Side-chain choices for a minibinder against a NUDIX domain protein

The starting design is a 66-residue minibinder that lays two helices against the strands and loops of its target, a NUDIX domain-containing protein from the Bacteroidota/Chlorobiota group.

Target sequence: MKKLIDAYIYRESSNEIEFLILQRAKDRIYADQWRMVGGKVKQNEEYAHAALREIEEEVQLRPSFFWVVPSINTFFEDKTNQILHIPAFAAKAPGTFSPILDDEHKRYKWIHISEVSDYIFWPEQQRLMVLIANIVEKKQIVSEWIIKY

Starting design: NERIKRAIAALEKAQEKLQSALRKFVKLGKSGKMDPAVARRIIRELQEIHAGVPDAIRALERLLAQ

Computed backbone of the complex, before any changes:
């Protein structure tokens, strides 16, 4: 069974939240599509470690705050006849963060939650971004979700 | 309109070129081919140049939405 994670990188300014999205390079699968950080969990790797590794590899961020989102992207994949469960992590970028991308991505944007449907194709990822924004805006992060590393 | 779209495309290309340069200096500093302190200074300067590009693109995109 393949094991995946998604990491939702956000920043806060003046009571607004923005999400970091990356555009794939032309020579990659899903060329020119916008996505958040994500990838495969390695053998014997914990999900949270994989999320932190992918964040460092793809955008060279050490998050100022890192937590597990209390909802999972779940869907049926007909090609493999499997139900996939993709854990979601939220990672706060410090205000001075400027991404340095890996070679799989050519551009980045910071988008407001109102722009999500213009860039993100998958409905469950849109839902999770809205959920994260609501939790952060209302200051409702539960201590049990916080990941110290 | 078409002029705003062309400006956005030019800024997007500039962003791609700046990211390519940033990756090069990260590798040079990590490999030791360049003094890491010098590499970090150059990276910071390139990041300062780059920082205005996403904001300029966003401002132009707002004009298209009007």
């Amino acid at each position: 069974m393949k094991k995946l994670i998604d990491a939702y990188i956000y920043r806060e300014s003046s009571n607004e939240i923005e999400f970091l999205i990356l555009q794939r390079a032309k020579d990659r699968i899903y060329a020119d599509q916008w996505r958040m950080v994500g990838g495969k969990v390695k053998q014997n790797e914990e999900y949270a470690h994989a999320a932190l590794r992918e964040i460092e590899e793809e955008v060279q961020l050490r998050p100022s705050f890192f937590w597990v989102v209390p909802s999972i992207n779940t869907f049926f994949e007909d090609k493999t006849n499997q139900i996939l469960h993709i854990p979601a992590f939220a990672a706060k970028a410090p205000g001075t963060f400027s991404p340095i991308l890996d070679d799989e991505h050519k551009r980045y944007k910071w988008i407001h939650i109102s722009e999500v449907s213009d860039y993100i194709f998958w409905p469950e990822q849109q839902r999770l971004m809205v959920l994260i924004a609501n939790i952060v805006e209302k200051k409702q992060i539960v201590s049990e979700w916080i990941i110290k590393y | 309109n078409e002029r705003i779209k062309r400006a956005i495309a030019a800024l997007e290309k500039a962003q791609e070129k700046l990211q390519s340069a940033l990756r090069k200096f990260v590798k040079l500093g990590k490999s030791g081919k360049m003094d890491p302190a010098v590499a970090r200074r150059i990276i910071r300067e390139l990041q300062e140049i780059h920082a205005g590009v996403p904001d300029a693109i966003r401002a132009l995109e707002r004009l298209l939405a009007q």

The binder's first helix follows the target loop from Pro99 to Asp103 and the strand bearing Arg107. Its second helix reaches from target Ser98 across Tyr108 to Lys109, Trp110 and Glu18. Every structure and binding effect here is a computed estimate, presumably reasonable but not measured.

1. True or false: the Glu16Lys variant is predicted to outperform the starting design. False, it is predicted to underperform. Glu16, on the binder's first helix, rests against target Lys106 and Arg107 and forms a salt bridge with the arginine. With lysine, the binder cannot be placed reliably, plausibly because a positive charge now faces two others.

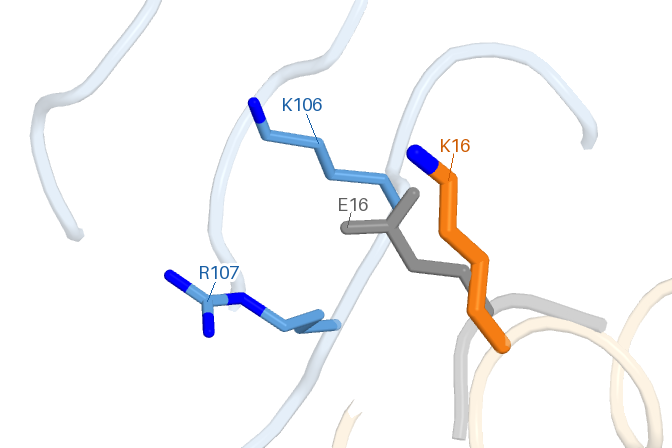
Glu16Lys near target Lys106 and Arg107, with the old side chain gray, the new one orange and target residues blue. Dashes in these pictures mark polar contacts in a single prediction; the text follows the consensus of the predictions, so the two can differ.

2. Does Gln15His reduce how well the binder holds onto the target? Yes, the predicted hold is reduced. Gln15, on the first helix, lies against target Arg107 and hydrogen-bonds to the backbone of Tyr108. The variant's position on the target is uncertain, so it is only an inference that a rigid ring fits poorly beside this strand.

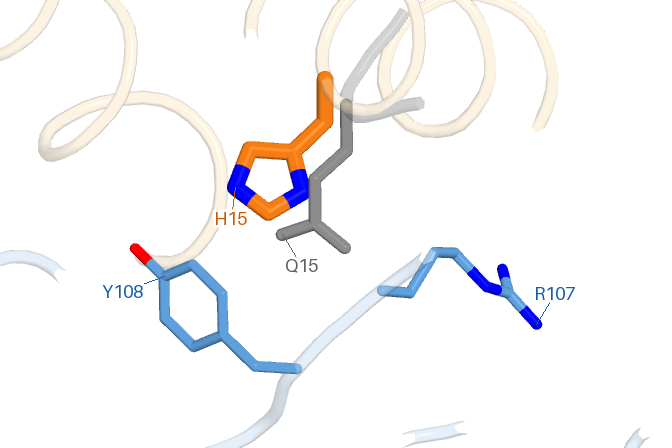
Gln15His beside target Arg107 and Tyr108.

3. Does Glu12Arg improve recognition of the target? No, predicted recognition worsens. Glu12, also on the first helix, leans on target Arg107, and the variant has no dependable docked arrangement. Repulsion between the two arginines is a likely cause.

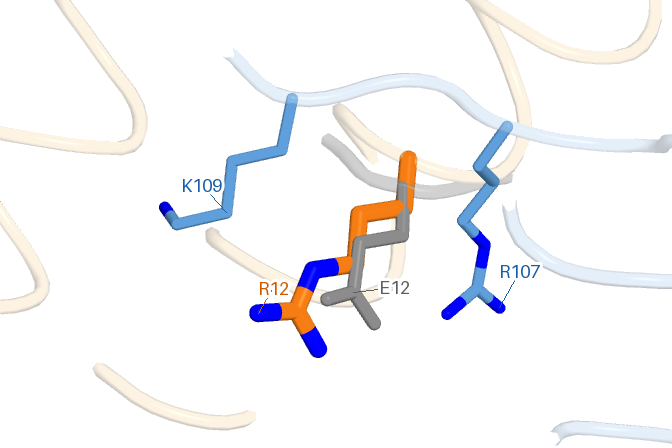
Glu12Arg with target Arg107 and Lys109.

4. Assuming the Pro54Val variant were built, would it beat the starting design at binding? Most likely yes, according to the prediction. Both side chains sit against target Tyr108, so the contacts alone do not explain the gain. Valine may fit the ring better, or steady the second helix by supplying the backbone NH that proline lacks. This variant becomes the best design so far.

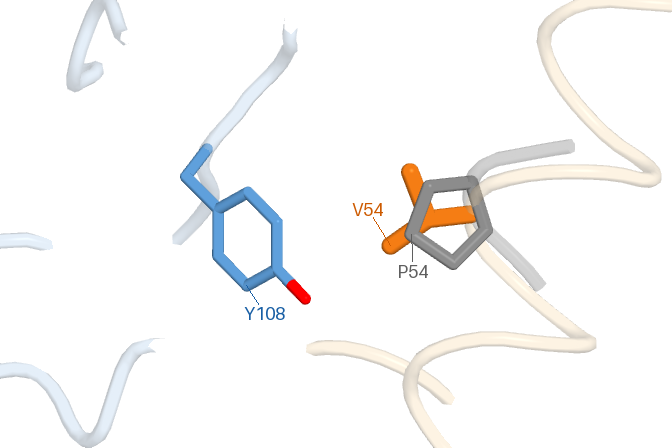
Pro54Val next to target Tyr108.

5. True or false: Gln19Arg would outperform the best design so far. False, its predicted binding is far worse. From the first helix, Gln19 hydrogen-bonds to the backbone of target Pro99 and Leu101 and nestles against Leu101. Arginine leaves no trustworthy model of the complex. An amide can both donate and accept hydrogen bonds, and the longer, donor-only arginine side chain probably cannot match this loop.

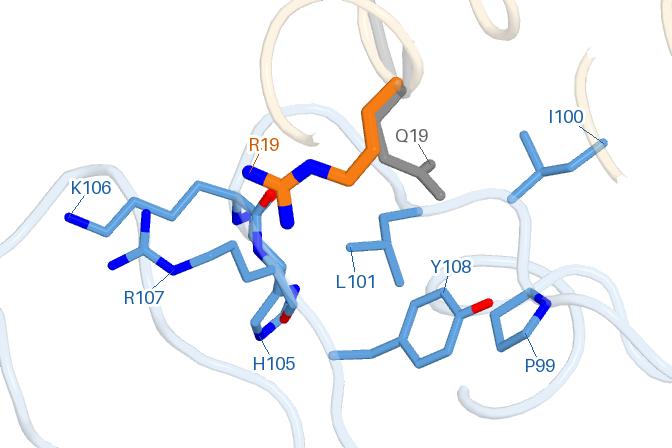
Gln19Arg, laid onto the earlier design's pose, with target residues including Pro99, Ile100 and Leu101.

6. Does His50Asp loosen the binder's hold? No, the predicted hold becomes far firmer. On the second helix, aspartate touches and hydrogen-bonds to target Tyr108, as histidine does, while binder Glu12 gains a salt bridge with target Arg107. A compact carboxylate may be the better partner for the tyrosine hydroxyl, though the similar contacts leave the size of the gain unexplained. Asp50 is carried forward with Val54.

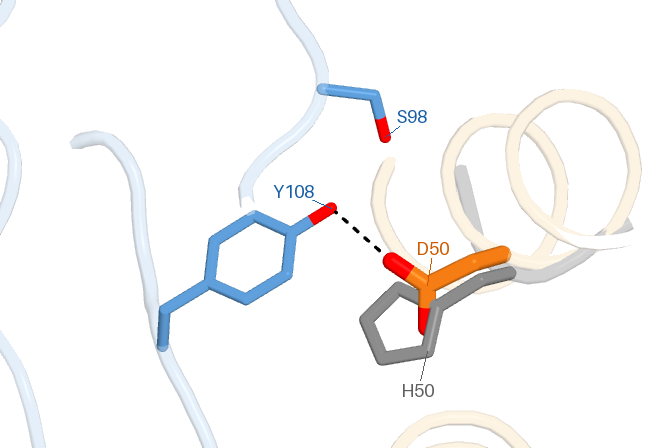
His50Asp with target Ser98 and Tyr108.

7. Does Arg23His confer better recognition? No, predicted recognition is about the same. This first-helix histidine keeps arginine's hydrogen bond to the backbone of target Leu101 and its contact with Asp102 and Asp103, but gives up the Asp102 backbone bond and the packing against Leu101. Elsewhere, target Arg107 gains a hydrogen bond from binder Gln15 and loses its salt bridge with binder Glu16, while binder Gln19 meets target Tyr108. These shifts may cancel, and Arg23 stays.

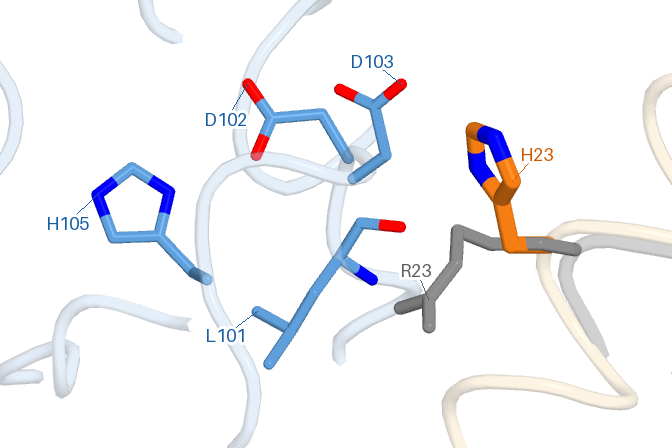
Arg23His among target Leu101, Asp102, Asp103 and His105.

8. If the Gln15Thr variant were built, would it beat the best design so far? Yes, it is expected to bind better. Threonine still touches target Arg107 but lets go of Tyr108, so that backbone hydrogen bond appears dispensable. Binder Arg58 leaves target Glu18 to lie against the like-charged Lys109 and hydrogen-bond to Tyr119, and binder Arg23 loses its bond to target Asp102. Given the histidine result, a smaller side chain may simply fit better here. Thr15 is kept.

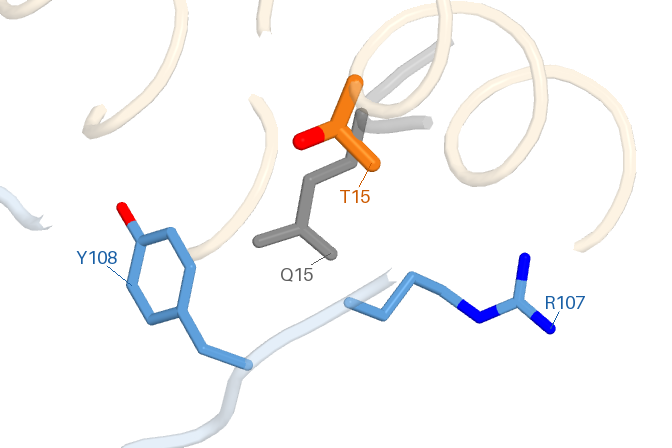
Gln15Thr beside target Arg107 and Tyr108.

9. True or false: Glu61Leu would outperform the best design so far. False, it is predicted to bind less well. Glu61, on the second helix, forms a salt bridge with target Lys109, whereas leucine only grazes Lys109 and Tyr119. Binder Arg58 also swings away from those two residues, back to target Glu18 and near the like-charged target Arg11. Losing the charge pair with Lys109 probably accounts for the decline.

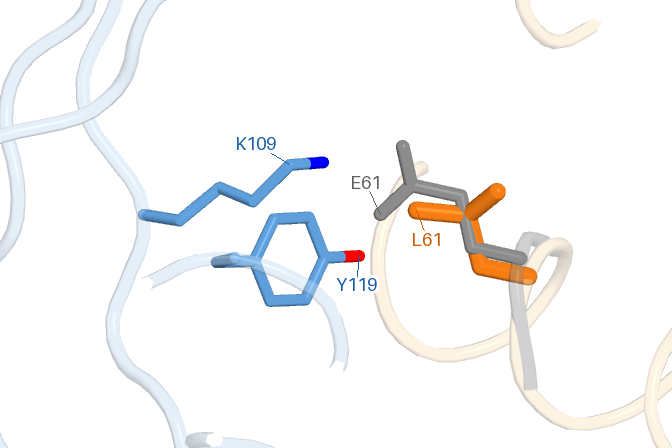
Glu61Leu with target Lys109 and Tyr119.

10. Does Arg23Ile weaken the hold on the target? Yes, the modelled hold is weaker. Arginine hydrogen-bonds to the backbone of target Leu101 and lies along Asp102 and Asp103, while isoleucine merely brushes Ile100 and Leu101. Since histidine keeps those contacts and ties, this acidic loop seems to want a polar hydrogen-bonding partner.

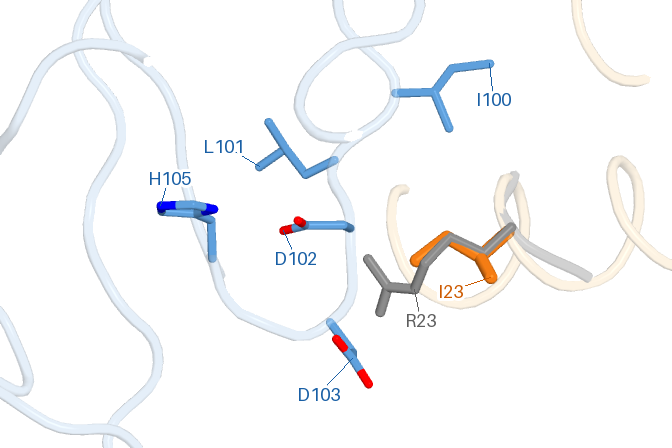
Arg23Ile near target Ile100, Leu101, Asp102 and Asp103.

11. Does Asp50Ile improve recognition? No, computed recognition worsens. Isoleucine rests on target Tyr108 but cannot make aspartate's hydrogen bond to it. Binder Arg58 and Arg62 also lose their links to target Tyr119 and Glu115, respectively, although binder Arg23 regains its bond to target Asp102. Nonpolar contact at position 50 appears a poor replacement for the polar bond.

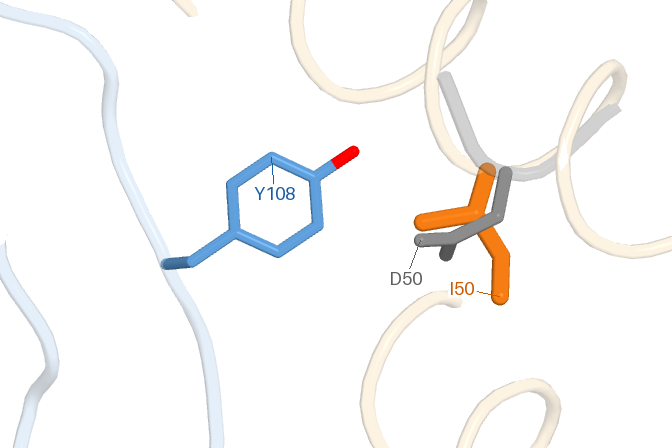
Asp50Ile next to target Tyr108.

12. Supposing the Glu12Trp variant were made, would it beat the best design so far? Probably not; their predicted binding is about even. Glutamate touches target Arg107, and tryptophan extends that contact to Trp34 and Lys109 without evident benefit. The tie suggests that arginine's trouble at this position comes from its charge more than its bulk. Glu12 remains.

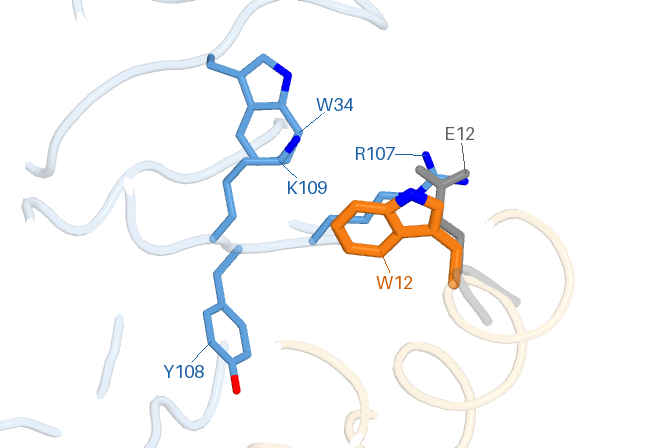
Glu12Trp among target Trp34, Arg107, Tyr108 and Lys109.

13. True or false: Ala14Leu would outperform the best design so far. False, the two are predicted to tie. Neither side chain at this first-helix position makes lasting contact with the target, so the added hydrophobic surface presumably has nothing there to engage. Ala14 stays.

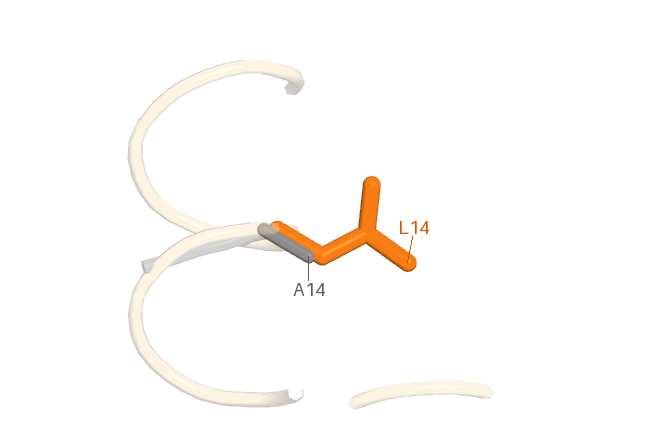
Ala14Leu, with no target residue close enough to draw.

14. Does Arg62His reduce the binder's hold? No, the predicted hold is essentially unaffected. Near the end of the second helix, Arg62 forms salt bridges with target Glu18 and Glu115 and hydrogen-bonds to His112. Histidine offers just a hydrogen bond to Glu115. The contacts do not explain the tie, though salt bridges exposed to water often contribute little. Arg62 is retained.

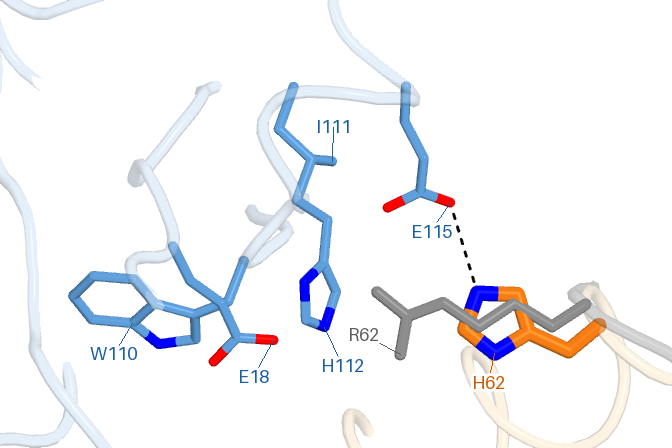
Arg62His with target residues including Glu18, His112 and Glu115.

15. Does Gln47Asp confer improved recognition? No, predicted recognition is far worse. From the second helix, Gln47 hydrogen-bonds to the backbone of target Ser98 and fits against Ser98 and Ile100. With aspartate, no convincing placement emerges. The shorter, charged side chain probably cannot reach as far, and it has no hydrogen to donate to a backbone carbonyl.

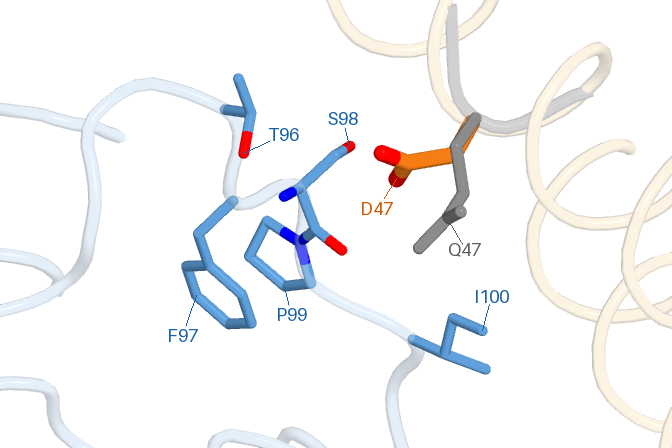
Gln47Asp, laid onto the earlier design's pose, beside target Thr96 through Ile100.

16. Were the Arg58Tyr variant built, would it beat the best design so far? Probably not; it is predicted to fall short. Despite lying against the positive target Lys109, this second-helix arginine hydrogen-bonds to Tyr119 and the Trp110 backbone and pairs with Glu115. Tyrosine keeps only the Lys109 contact. A new contact between binder Val26 and target Gln60 apparently cannot make up for the lost polar network.

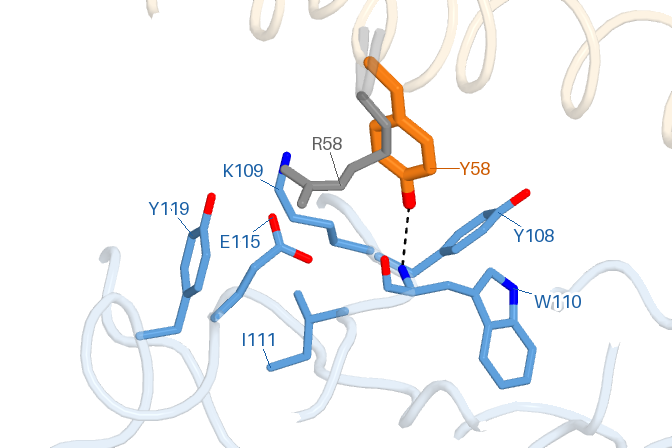
Arg58Tyr with target residues including Lys109, Trp110, Glu115 and Tyr119.

17. True or false: Arg40Gln would outperform the best design so far. False, predicted binding is about level. Neither residue at this second-helix position engages the target consistently, which is probably why removing the charge matters so little. The substitution is not kept.

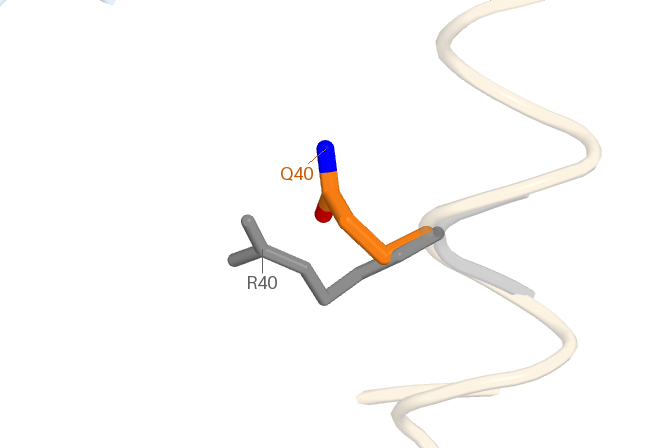
Arg40Gln, with no target residue near enough to show.

The best design overall is Gln15Thr + His50Asp + Pro54Val. Its interface is modelled with confidence, and it is predicted to bind far better than the starting design.

Final sequence: NERIKRAIAALEKATEKLQSALRKFVKLGKSGKMDPAVARRIIRELQEIDAGVVDAIRALERLLAQ

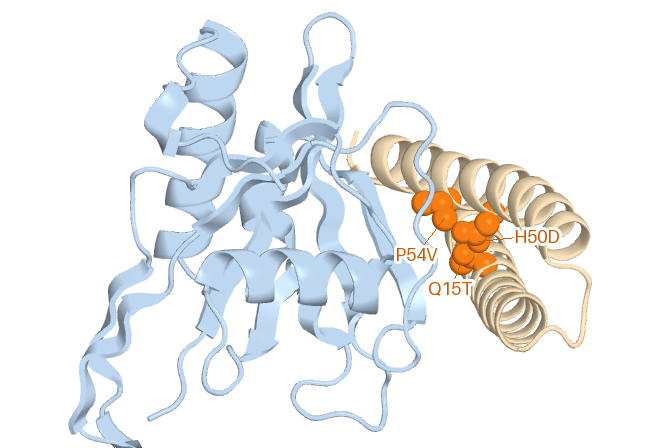
The final complex, with the target pale blue, the binder pale orange and the substituted side chains as orange spheres.

The predictions favor a binder that meets the backbone of the target's Ser98 to Asp103 loop with polar side chains: glutamines at binder positions 19 and 47, and arginine or histidine at 23. Binder Leu22 and Val26 cover target Ile100, though no trial tests them. At target Tyr108, the favored partners are aspartate at binder position 50 and valine at 54. Beside target Arg107, they are a small threonine at 15 and glutamate at 16, with glutamate or tryptophan at 12. Binder Glu61 suits target Lys109, and binder Arg58 suits the polar groups of target Trp110, Glu115 and Tyr119.

Binder positions 14, 40 and 62 tolerate the substitutions tried. The predictions disfavor positive charge at 12 or 16, histidine at 15, aliphatic side chains at 23, 50 or 61, and tyrosine at 58. Most of all, they disfavor trading the backbone-binding glutamines for arginine at 19 or aspartate at 47.